# Mutating a nanobody against a Methylobacterium DUF6883 domain-containing protein

Target, the DUF6883 domain-containing protein: MTDGFVAVTWVVEHAKITRYLLDLSHKEGGSKAKYLLALGFTPDDPETLASALVRHALAHMPGRHVDPPIGLRRVIFEGETETPDGRSLSICAVWELTTLTEIRLITVVPLTK

Starting nanobody, numbered sequentially along its chain: QVQLVESGGGLVQAGDSLRLSCAASGRTSSVFAMGWFRQAPGKERERVASILVGVRFIDYADSVKGRFTISRDNAKRTLYLQMNTLKPEDTAVYYCAARDDSYRTYWGQGTQVTVSS

In silico complex, binder last:
């Protein structure tokens, strides 16, 4: 049995990785890109960051659940996980339950500590 | 600890289709990503397509978007590349790759695809 996520599909949108999180020129995402690129993630290999974000979420289950007055439930995972080169990815990752069986990445915020 | 064996390459005419297969064996339960790469004579190896295991995420090189489709059969532990509308510039040795949860990358020996005009 899965712990609260029976048959859950993790969704990471390609544009979230390549046009936001790893895009230095993005108006709101540029500082996130600076952090993530410095850890060795690259837009030439976007699946590595996408995978790392799901592994981060699994390592920090069950996360913090937020039920907004309007909109879908969000799940927030906060903490560290290992990067490809053995360093630490330290982030707050916000996900949204888009269906009963699907959870989609919204955003990532680096933890400055 | 992961072995990958490609098959399905060959000589075809421009406009034809081919399907490549990659059979994975060994400690495959730790594999989180798989992909296809290719290397043409005198060129650097380039990524063609990649797919995550357990996550909905697929990436294609711009040169193959709309023509190639990557897929995986979890029960058979087999990765596929459906290549439609083949062009001479698709001529290359095609390699299957897998990455495990220690970020180690495993490669197959490659299969030749040759597209004649």
């Amino acid at each position: 049995m899965t712990d609260g996520f029976v048959a859950v599909t993790w969704v990471v949108e390609h544009a979230k990785i390549t046009r936001y999180l790893l895009d230095l020129s993005h108006k709101e995402g540029g500082s996130k890109a600076k952090y993530l690129l410095a850890l060795g993630f690259t837009p030439d290999d976007p699946e590595t960051l996408a995978s790392a974000l799901v592994r981060h979420a699994l390592a920090h289950m069950p996360g913090r659940h937020v039920d907004p007055p309007i909109g879908l439930r969000r799940v927030i995972f906060e903490g560290e996980t290992e990067t490809p080169d053995g360093r630490s990815l330290s982030i707050c990752a916000v996900w949204e339950l888009t269906t009963l069986t699907e959870i989609r990445l919204i955003t990532v915020v680096p933890l400055t500590k | 600890q992961v072995q990958l064996v490609e098959s399905g390459g060959g000589l075809v005419q421009a406009g034809d289709s081919l399907r490549l297969s990659c059979a994975a064996s060994g400690r495959t339960s730790s594999v989180f990503a798989m992909g296809w790469f290719r290397q043409a004579p005198g060129k650097e190896r380039e990524r063609v397509a990649s797919i995550l295991v357990g996550v909905r995420f697929i990436d294609y090189a711009d040169s193959v978007k709309g023509r190639f489709t990557i897929s995986r059969d979890n029960a058979k532990r087999t990765l596929y590349l459906q290549m439609n509308t083949l062009k001479p510039e698709d001529t290359a040795v095609y390699y299957c790759a897998a990455r495990d949860d220690s970020y180690r990358t495993y490669w197959g020996q490659g299969t030749q695809v040759t597209v004649s005009s």

All structures and binding changes here are computational predictions, not measurements.

## Design 1

Q: In the starting nanobody, our first incumbent, CDR2's Leu52 rests against target Glu47, Ala50 and Ser51. Would Leu52Asn tighten or loosen the predicted grip?

A: Loosen it greatly. No reliable pose emerges, so there are no new contacts to explain why.

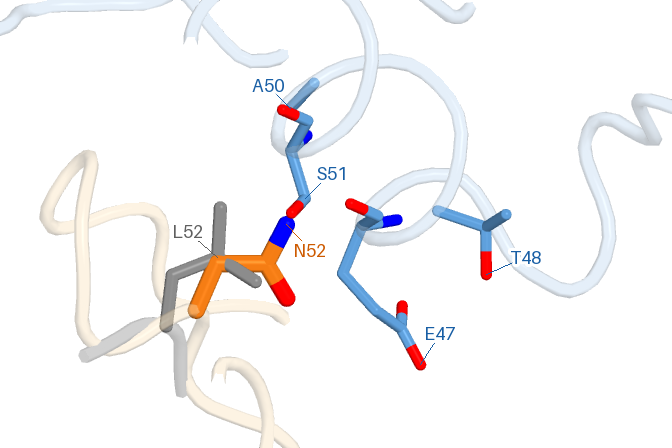
Leu52Asn overlaid on the earlier pose near target Glu47, Ala50 and Ser51, with the old side chain gray, the new one orange and target residues blue. Dashes in these pictures mark polar contacts in a single prediction; some don't hold up in repeat predictions, and the text doesn't count them.

## Design 2

Q: CDR2's Phe57 lies against target Val12, His14, Pro46, Glu47 and Ala50. Binder Asp59 hydrogen-bonds to target His14, and the backbone of CDR3's Asp101 to target Arg55. Is Phe57Tyr+Asp59Thr+Asp101Pro predicted to be enhancing, neutral or detrimental?

A: Strongly detrimental. The complex cannot be placed with confidence. A buried hydroxyl, a lost hydrogen bond or a constrained backbone could each be responsible.

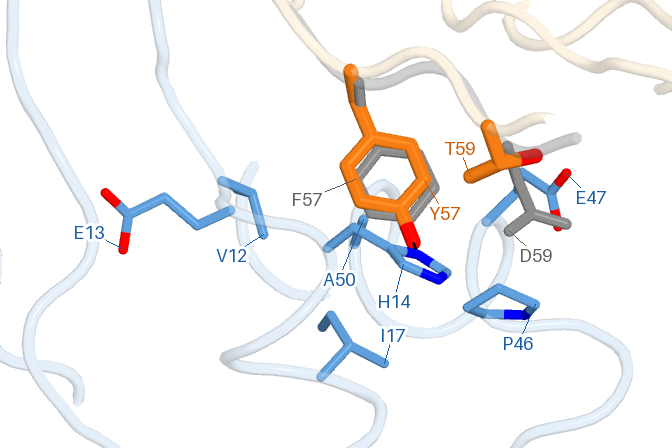
Phe57Tyr+Asp59Thr near target Val12, His14, Pro46 and Glu47.

## Design 3

Q: Binder Phe57 sits among target Val12, His14, Pro46, Glu47 and Ala50. How does Phe57Pro affect predicted binding strength?

A: It falls sharply, with no dependable pose. Proline probably leaves this largely nonpolar pocket empty and may distort CDR2.

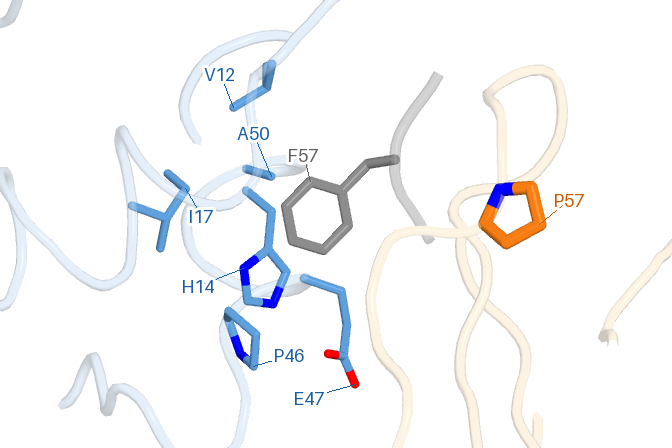
Phe57Pro overlaid on the earlier pose near target Val12, His14, Pro46 and Ala50.

## Design 4

Q: CDR1's Phe32 touches target Ser51, while CDR2's Gly54 and Ile58 only graze target Trp10 and His14, respectively. Is Phe32Trp+Gly54Asn+Ile58Gln favourable or unfavourable for predicted binding?

A: Favourable, and this becomes the incumbent. Trp32 reaches Arg55 and Leu58 on the target helix, while Asn54 and Gln58 remain peripheral. The broader ring may help, but no mutation is tested alone.

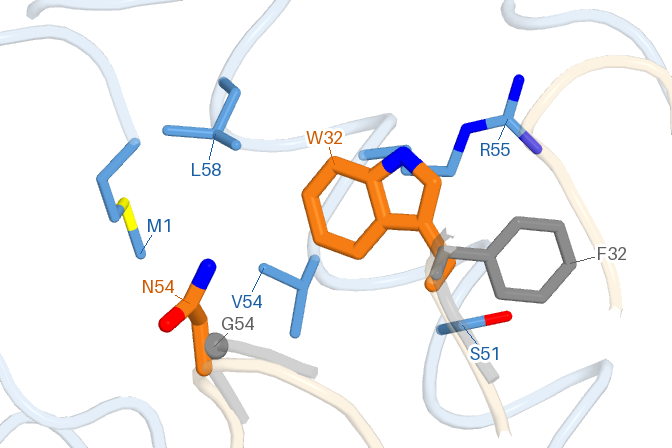
Phe32Trp+Gly54Asn near target Ser51, Val54, Arg55 and Leu58.

## Design 5

Q: In the new incumbent, Leu52 still contacts target Glu47, Ala50 and Ser51. What is Leu52Asn expected to do to the interaction here?

A: It loosens it severely. The pose is again uncertain, leaving the cause unresolved.

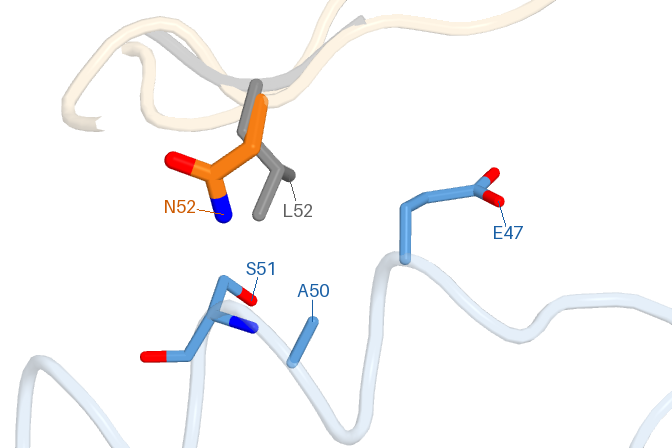
Leu52Asn overlaid on the earlier pose near target Glu47, Ala50 and Ser51.

## Design 6

Q: CDR2's Arg56 pairs backbones with target Trp10 and Val12 and forms a salt bridge with Glu102. In CDR3, Arg99 binds target Asp45 and Thr48, and Tyr103 leans on target Thr48, Thr83 and Pro84. Would Arg56Lys+Arg99Lys+Tyr103Leu tighten or loosen the modelled grip?

A: Loosen it greatly, leaving no credible pose. The charges are conserved, so lost reach, hydrogen-bond geometry or aromatic surface may matter; these cannot be separated.

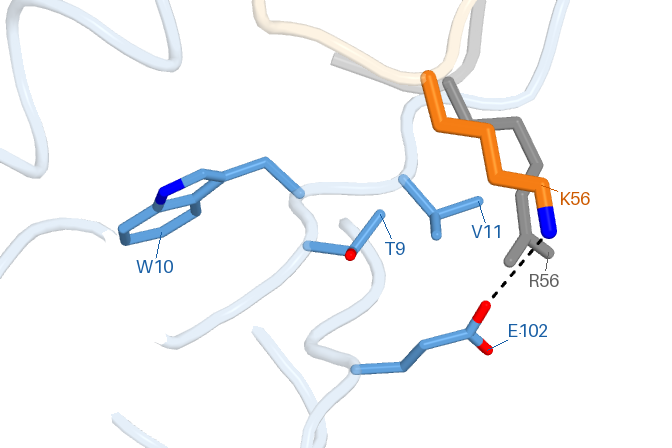
Arg56Lys near target Thr9, Trp10, Val11 and Glu102.

## Design 7

Q: CDR3's Thr105 has no consistent contact with the target. Is the predicted effect of Thr105Arg on affinity enhancing, neutral or detrimental?

A: Enhancing, making this the incumbent. Arg105 has no consistent contact either, so contacts do not explain the gain. Longer-range attraction to target Asp45 and Glu47 is one possibility.

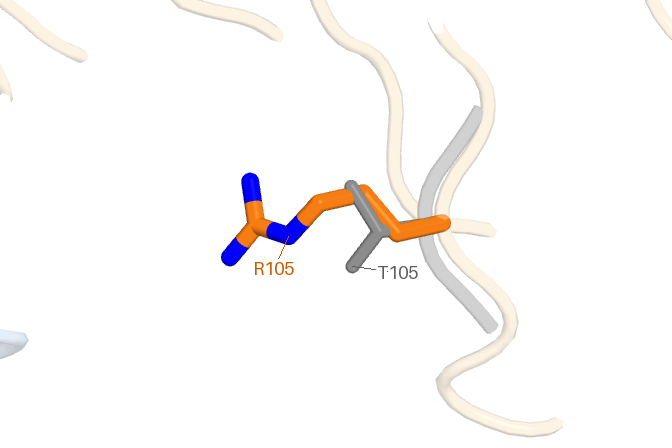
Thr105Arg, with no target residue close enough to draw.

## Design 8

Q: Binder Phe57 is surrounded by target Val12, His14, Ile17, Pro46, Glu47 and Ala50. What is the impact of Phe57Arg on computed binding strength?

A: It drops steeply, and no convincing pose remains. Burying a charge among mostly nonpolar groups is probably costly, even with target Glu47 nearby.

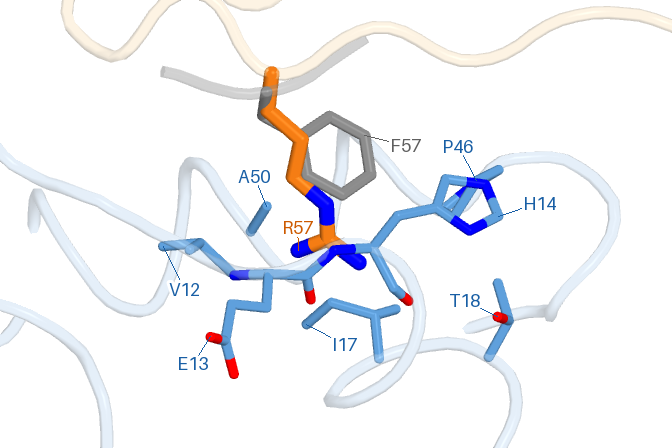
Phe57Arg overlaid on the earlier pose near target Val12, His14, Ile17 and Pro46.

## Design 9

Q: Binder Arg99 forms a salt bridge with target Asp45 and a hydrogen bond with Thr48. Is Arg99Lys alone predicted to be favourable or unfavourable?

A: Neither; it looks neutral, and the incumbent stays. Lys99 keeps both interactions, and binder Val55 gains contact with target Val12. Either positive side chain seems adequate, which points suspicion in design 6 toward the other mutations.

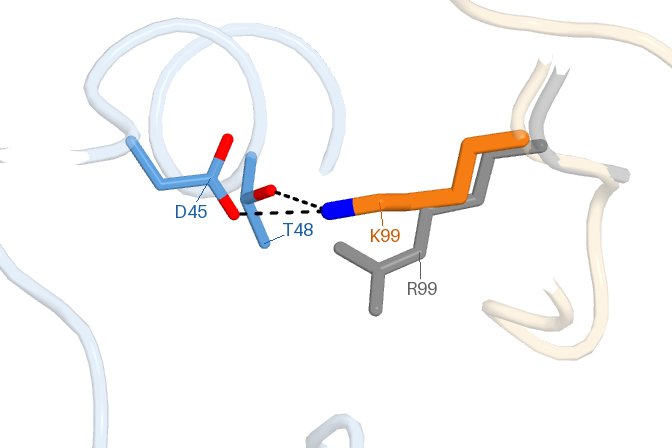
Arg99Lys beside target Asp45 and Thr48.

## Design 10

Q: Binder Leu52 sits against target Glu47, Ala50 and Ser51. What does Leu52Tyr do to the modelled interaction?

A: It loosens it drastically, with no trustworthy pose. The ring is probably too large for the space against the target helix.

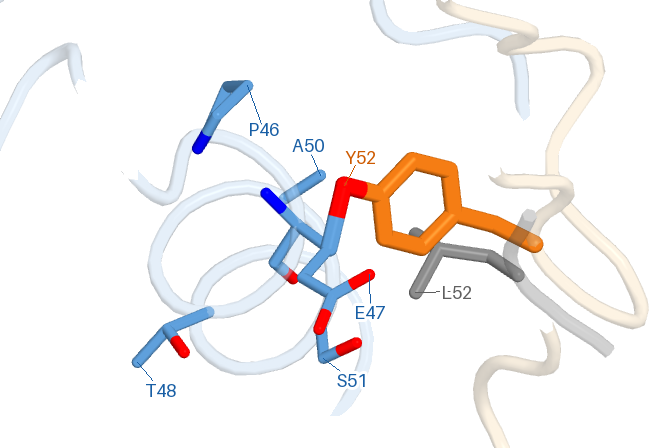
Leu52Tyr overlaid on the earlier pose near target Glu47, Ala50 and Ser51.

## Design 11

Q: The incumbent, now carrying Arg105, still has Leu52 against target Glu47, Ala50 and Ser51. Would Leu52Asn tighten or loosen the predicted grip?

A: Tighten it, and this becomes the incumbent. Asn52 hydrogen-bonds to target Ser51 and the backbone of Glu47. Binder Trp32 trades target Leu58 for Ser51 and Ala52, binder Ala33 meets target Glu47, and binder Asp59 no longer sits close to that like charge.

Only Thr105Arg distinguishes this from design 5. Arg105 may stabilise a pose in which the amide finds its partners, though the contacts do not establish this.

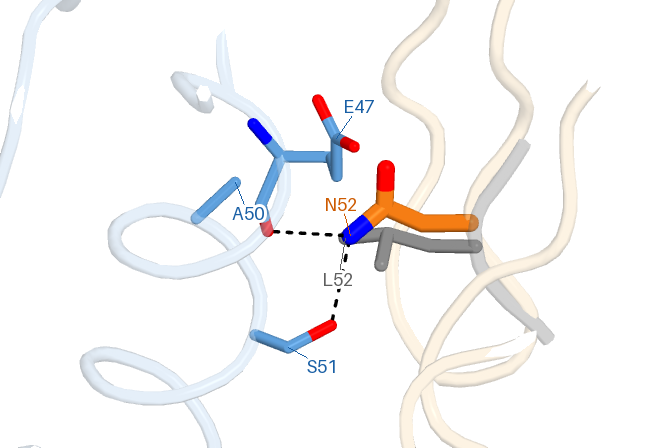
Leu52Asn beside target Glu47, Ala50 and Ser51.

## Design 12

Q: Binder Trp32 covers target Ser51, Ala52 and Arg55, binder Asn52 bonds to target Glu47 and Ser51, and CDR3's Arg104 has no steady partner. Is Trp32Tyr+Asn52Leu+Arg104Tyr expected to be enhancing, neutral or detrimental?

A: Strongly detrimental. Tyr32 retains only target Ser51, and Leu52 packs without hydrogen bonds. Tyr104 and binder Arg99 engage target Glu47, but framework Arg47 loses its bonds to target Asp44 and Glu47. The new contacts apparently fail to compensate, though no single mutation can be blamed.

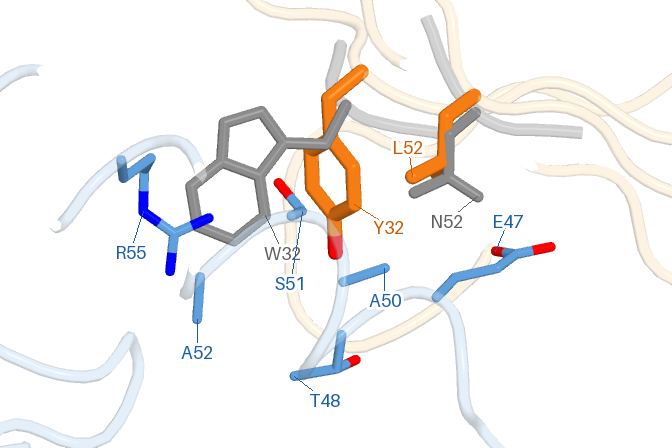
Trp32Tyr+Asn52Leu near target Glu47, Ser51, Ala52 and Arg55.

## Design 13

Q: Binder Phe57 contacts target Val12, Glu13, His14, Ile17, Pro46, Glu47 and Ala50. How does Phe57Ser change predicted binding strength?

A: It decreases greatly, and the pose becomes unreliable. Small, polar serine presumably cannot fill the pocket.

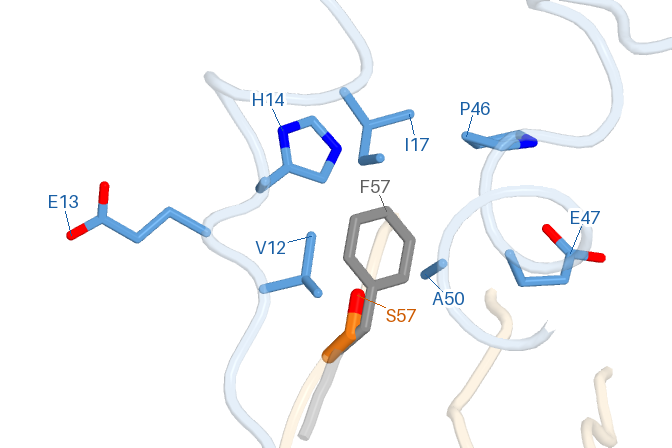
Phe57Ser overlaid on the earlier pose near target Val12, His14, Ile17 and Pro46.

## Design 14

Q: Binder Trp32 lies on target Ser51, Ala52 and Arg55, binder Phe57 fills its pocket, and binder Gln58 skims target His14. Is Trp32Tyr+Phe57Trp+Gln58Ile favourable or unfavourable for modelled binding?

A: Very unfavourable. Tyr32 hydrogen-bonds to target Thr48, Trp57 keeps most pocket contacts, and the Ile58 backbone bonds to target His14. However, binder Ala33 and Ser50 both lose target Glu47. The larger ring at 57 may shift the binder, but Trp32Tyr, shared with design 12, is also suspect.

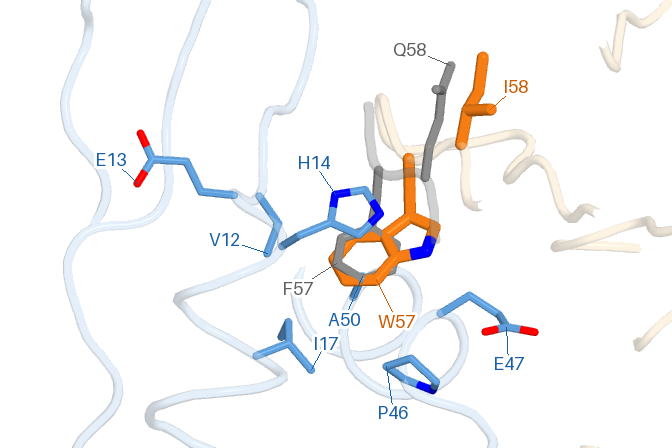
Phe57Trp+Gln58Ile near target Val12, His14, Ile17 and Glu47.

## Design 15

Q: Binder Asn54 now hydrogen-bonds to both the side chain and backbone of target Ser51. What is Asn54Asp predicted to do to the interaction?

A: It loosens it. Asp54 keeps the side-chain bond but loses the backbone one, probably because a carboxylate cannot donate to a carbonyl. A salt bridge from binder Arg105 to target Glu47, present in the incumbent, also disappears.

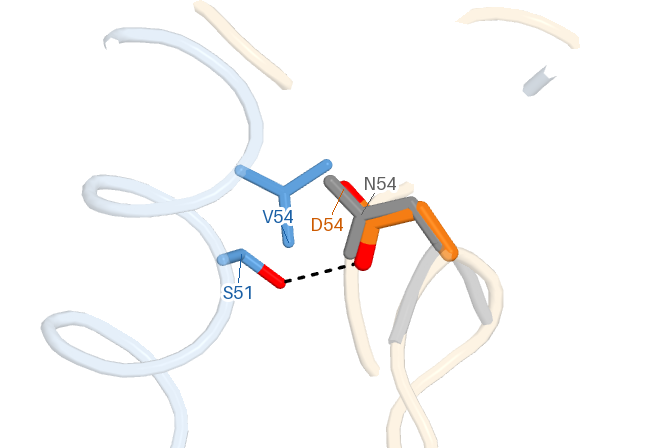
Asn54Asp beside target Ser51 and Val54.

## Design 16

Q: CDR2's Val55 nestles among target Trp10, Val11, Val12, Ala50 and Val54. Would Val55Trp tighten or loosen the computed grip?

A: Loosen it greatly; no pose is well supported. This hydrophobic hollow between strand and helix probably has no room for an indole.

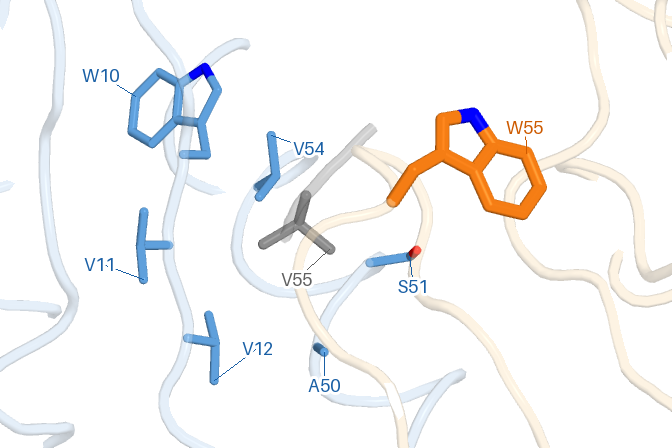
Val55Trp overlaid on the earlier pose near target Trp10, Val12, Ala50 and Val54.

## Design 17

Q: Binder Val55 occupies that same hollow. Is Val55Ile predicted to be enhancing, neutral or detrimental to affinity?

A: Detrimental, though less so than tryptophan. Ile55 touches target Ser51 but loses Val11 and Ala50, and binder Asn54 loses its hydrogen bonds to target Ser51. Even one extra carbon seems to displace the loop.

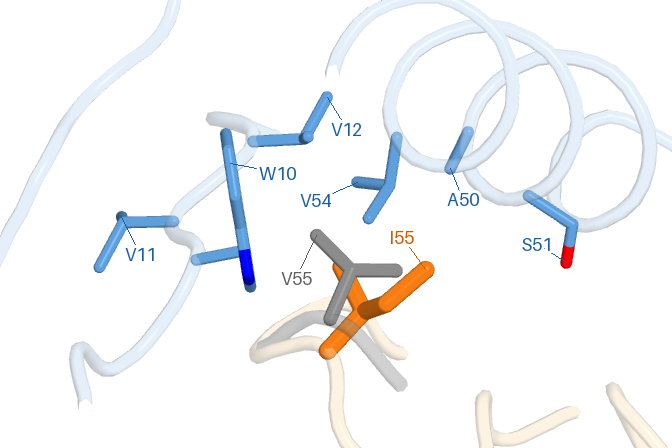
Val55Ile among target Trp10, Val12, Ser51 and Val54.

## Design 18

Q: Binder Arg56 pairs backbones with target Trp10 and Val12, touches Val11 and forms a salt bridge with Glu102. What is the impact of Arg56Ser on predicted binding strength?

A: It decreases. Ser56 preserves the backbone pairing and packing, so the missing salt bridge is the likely cost.

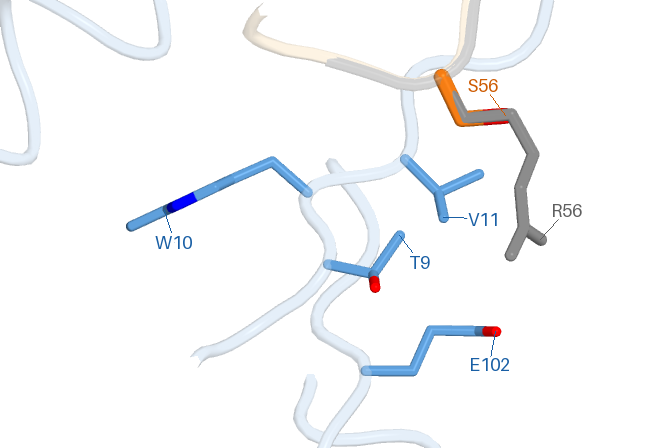
Arg56Ser near target Trp10, Val11 and Glu102.

## What the target wants

The best overall is design 11, carrying Phe32Trp+Leu52Asn+Gly54Asn+Ile58Gln+Thr105Arg. It has a confidently modelled interface and is predicted to bind far better than the start.

Its sequence: QVQLVESGGGLVQAGDSLRLSCAASGRTSSVWAMGWFRQAPGKERERVASINVNVRFQDYADSVKGRFTISRDNAKRTLYLQMNTLKPEDTAVYYCAARDDSYRRYWGQGTQVTVSS

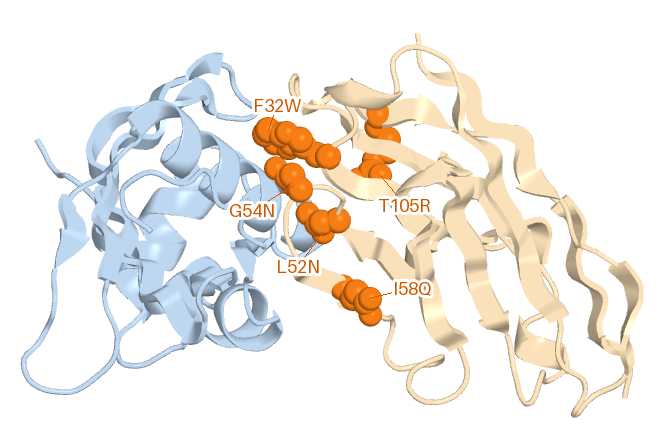
The final complex, with the target pale blue, the binder pale orange and the mutated side chains as orange spheres.

The predictions favour a closely fitted CDR2. Binder Phe57 fills the pocket around target Val12, His14, Ile17 and Pro46, while compact Val55 fits beside target Trp10. Arg56 pairs with the target strand and reaches its Glu102. Asparagines at binder positions 52 and 54 hydrogen-bond to the target helix around Ser51, although Asn52 helps only with Arg105 present.

They also favour positive charge facing target Asp45 and Glu47, supplied by binder Arg47, Arg105 and either arginine or lysine at 99. Binder Trp32 and Tyr103 lay aromatic surface against target Arg55 and its neighbours, though neither is tested alone.

The changes to avoid, on these predictions, are small or charged replacements for Phe57, extra bulk at 55, tyrosine at 52, aspartate at 54 and loss of the positive charge at 56.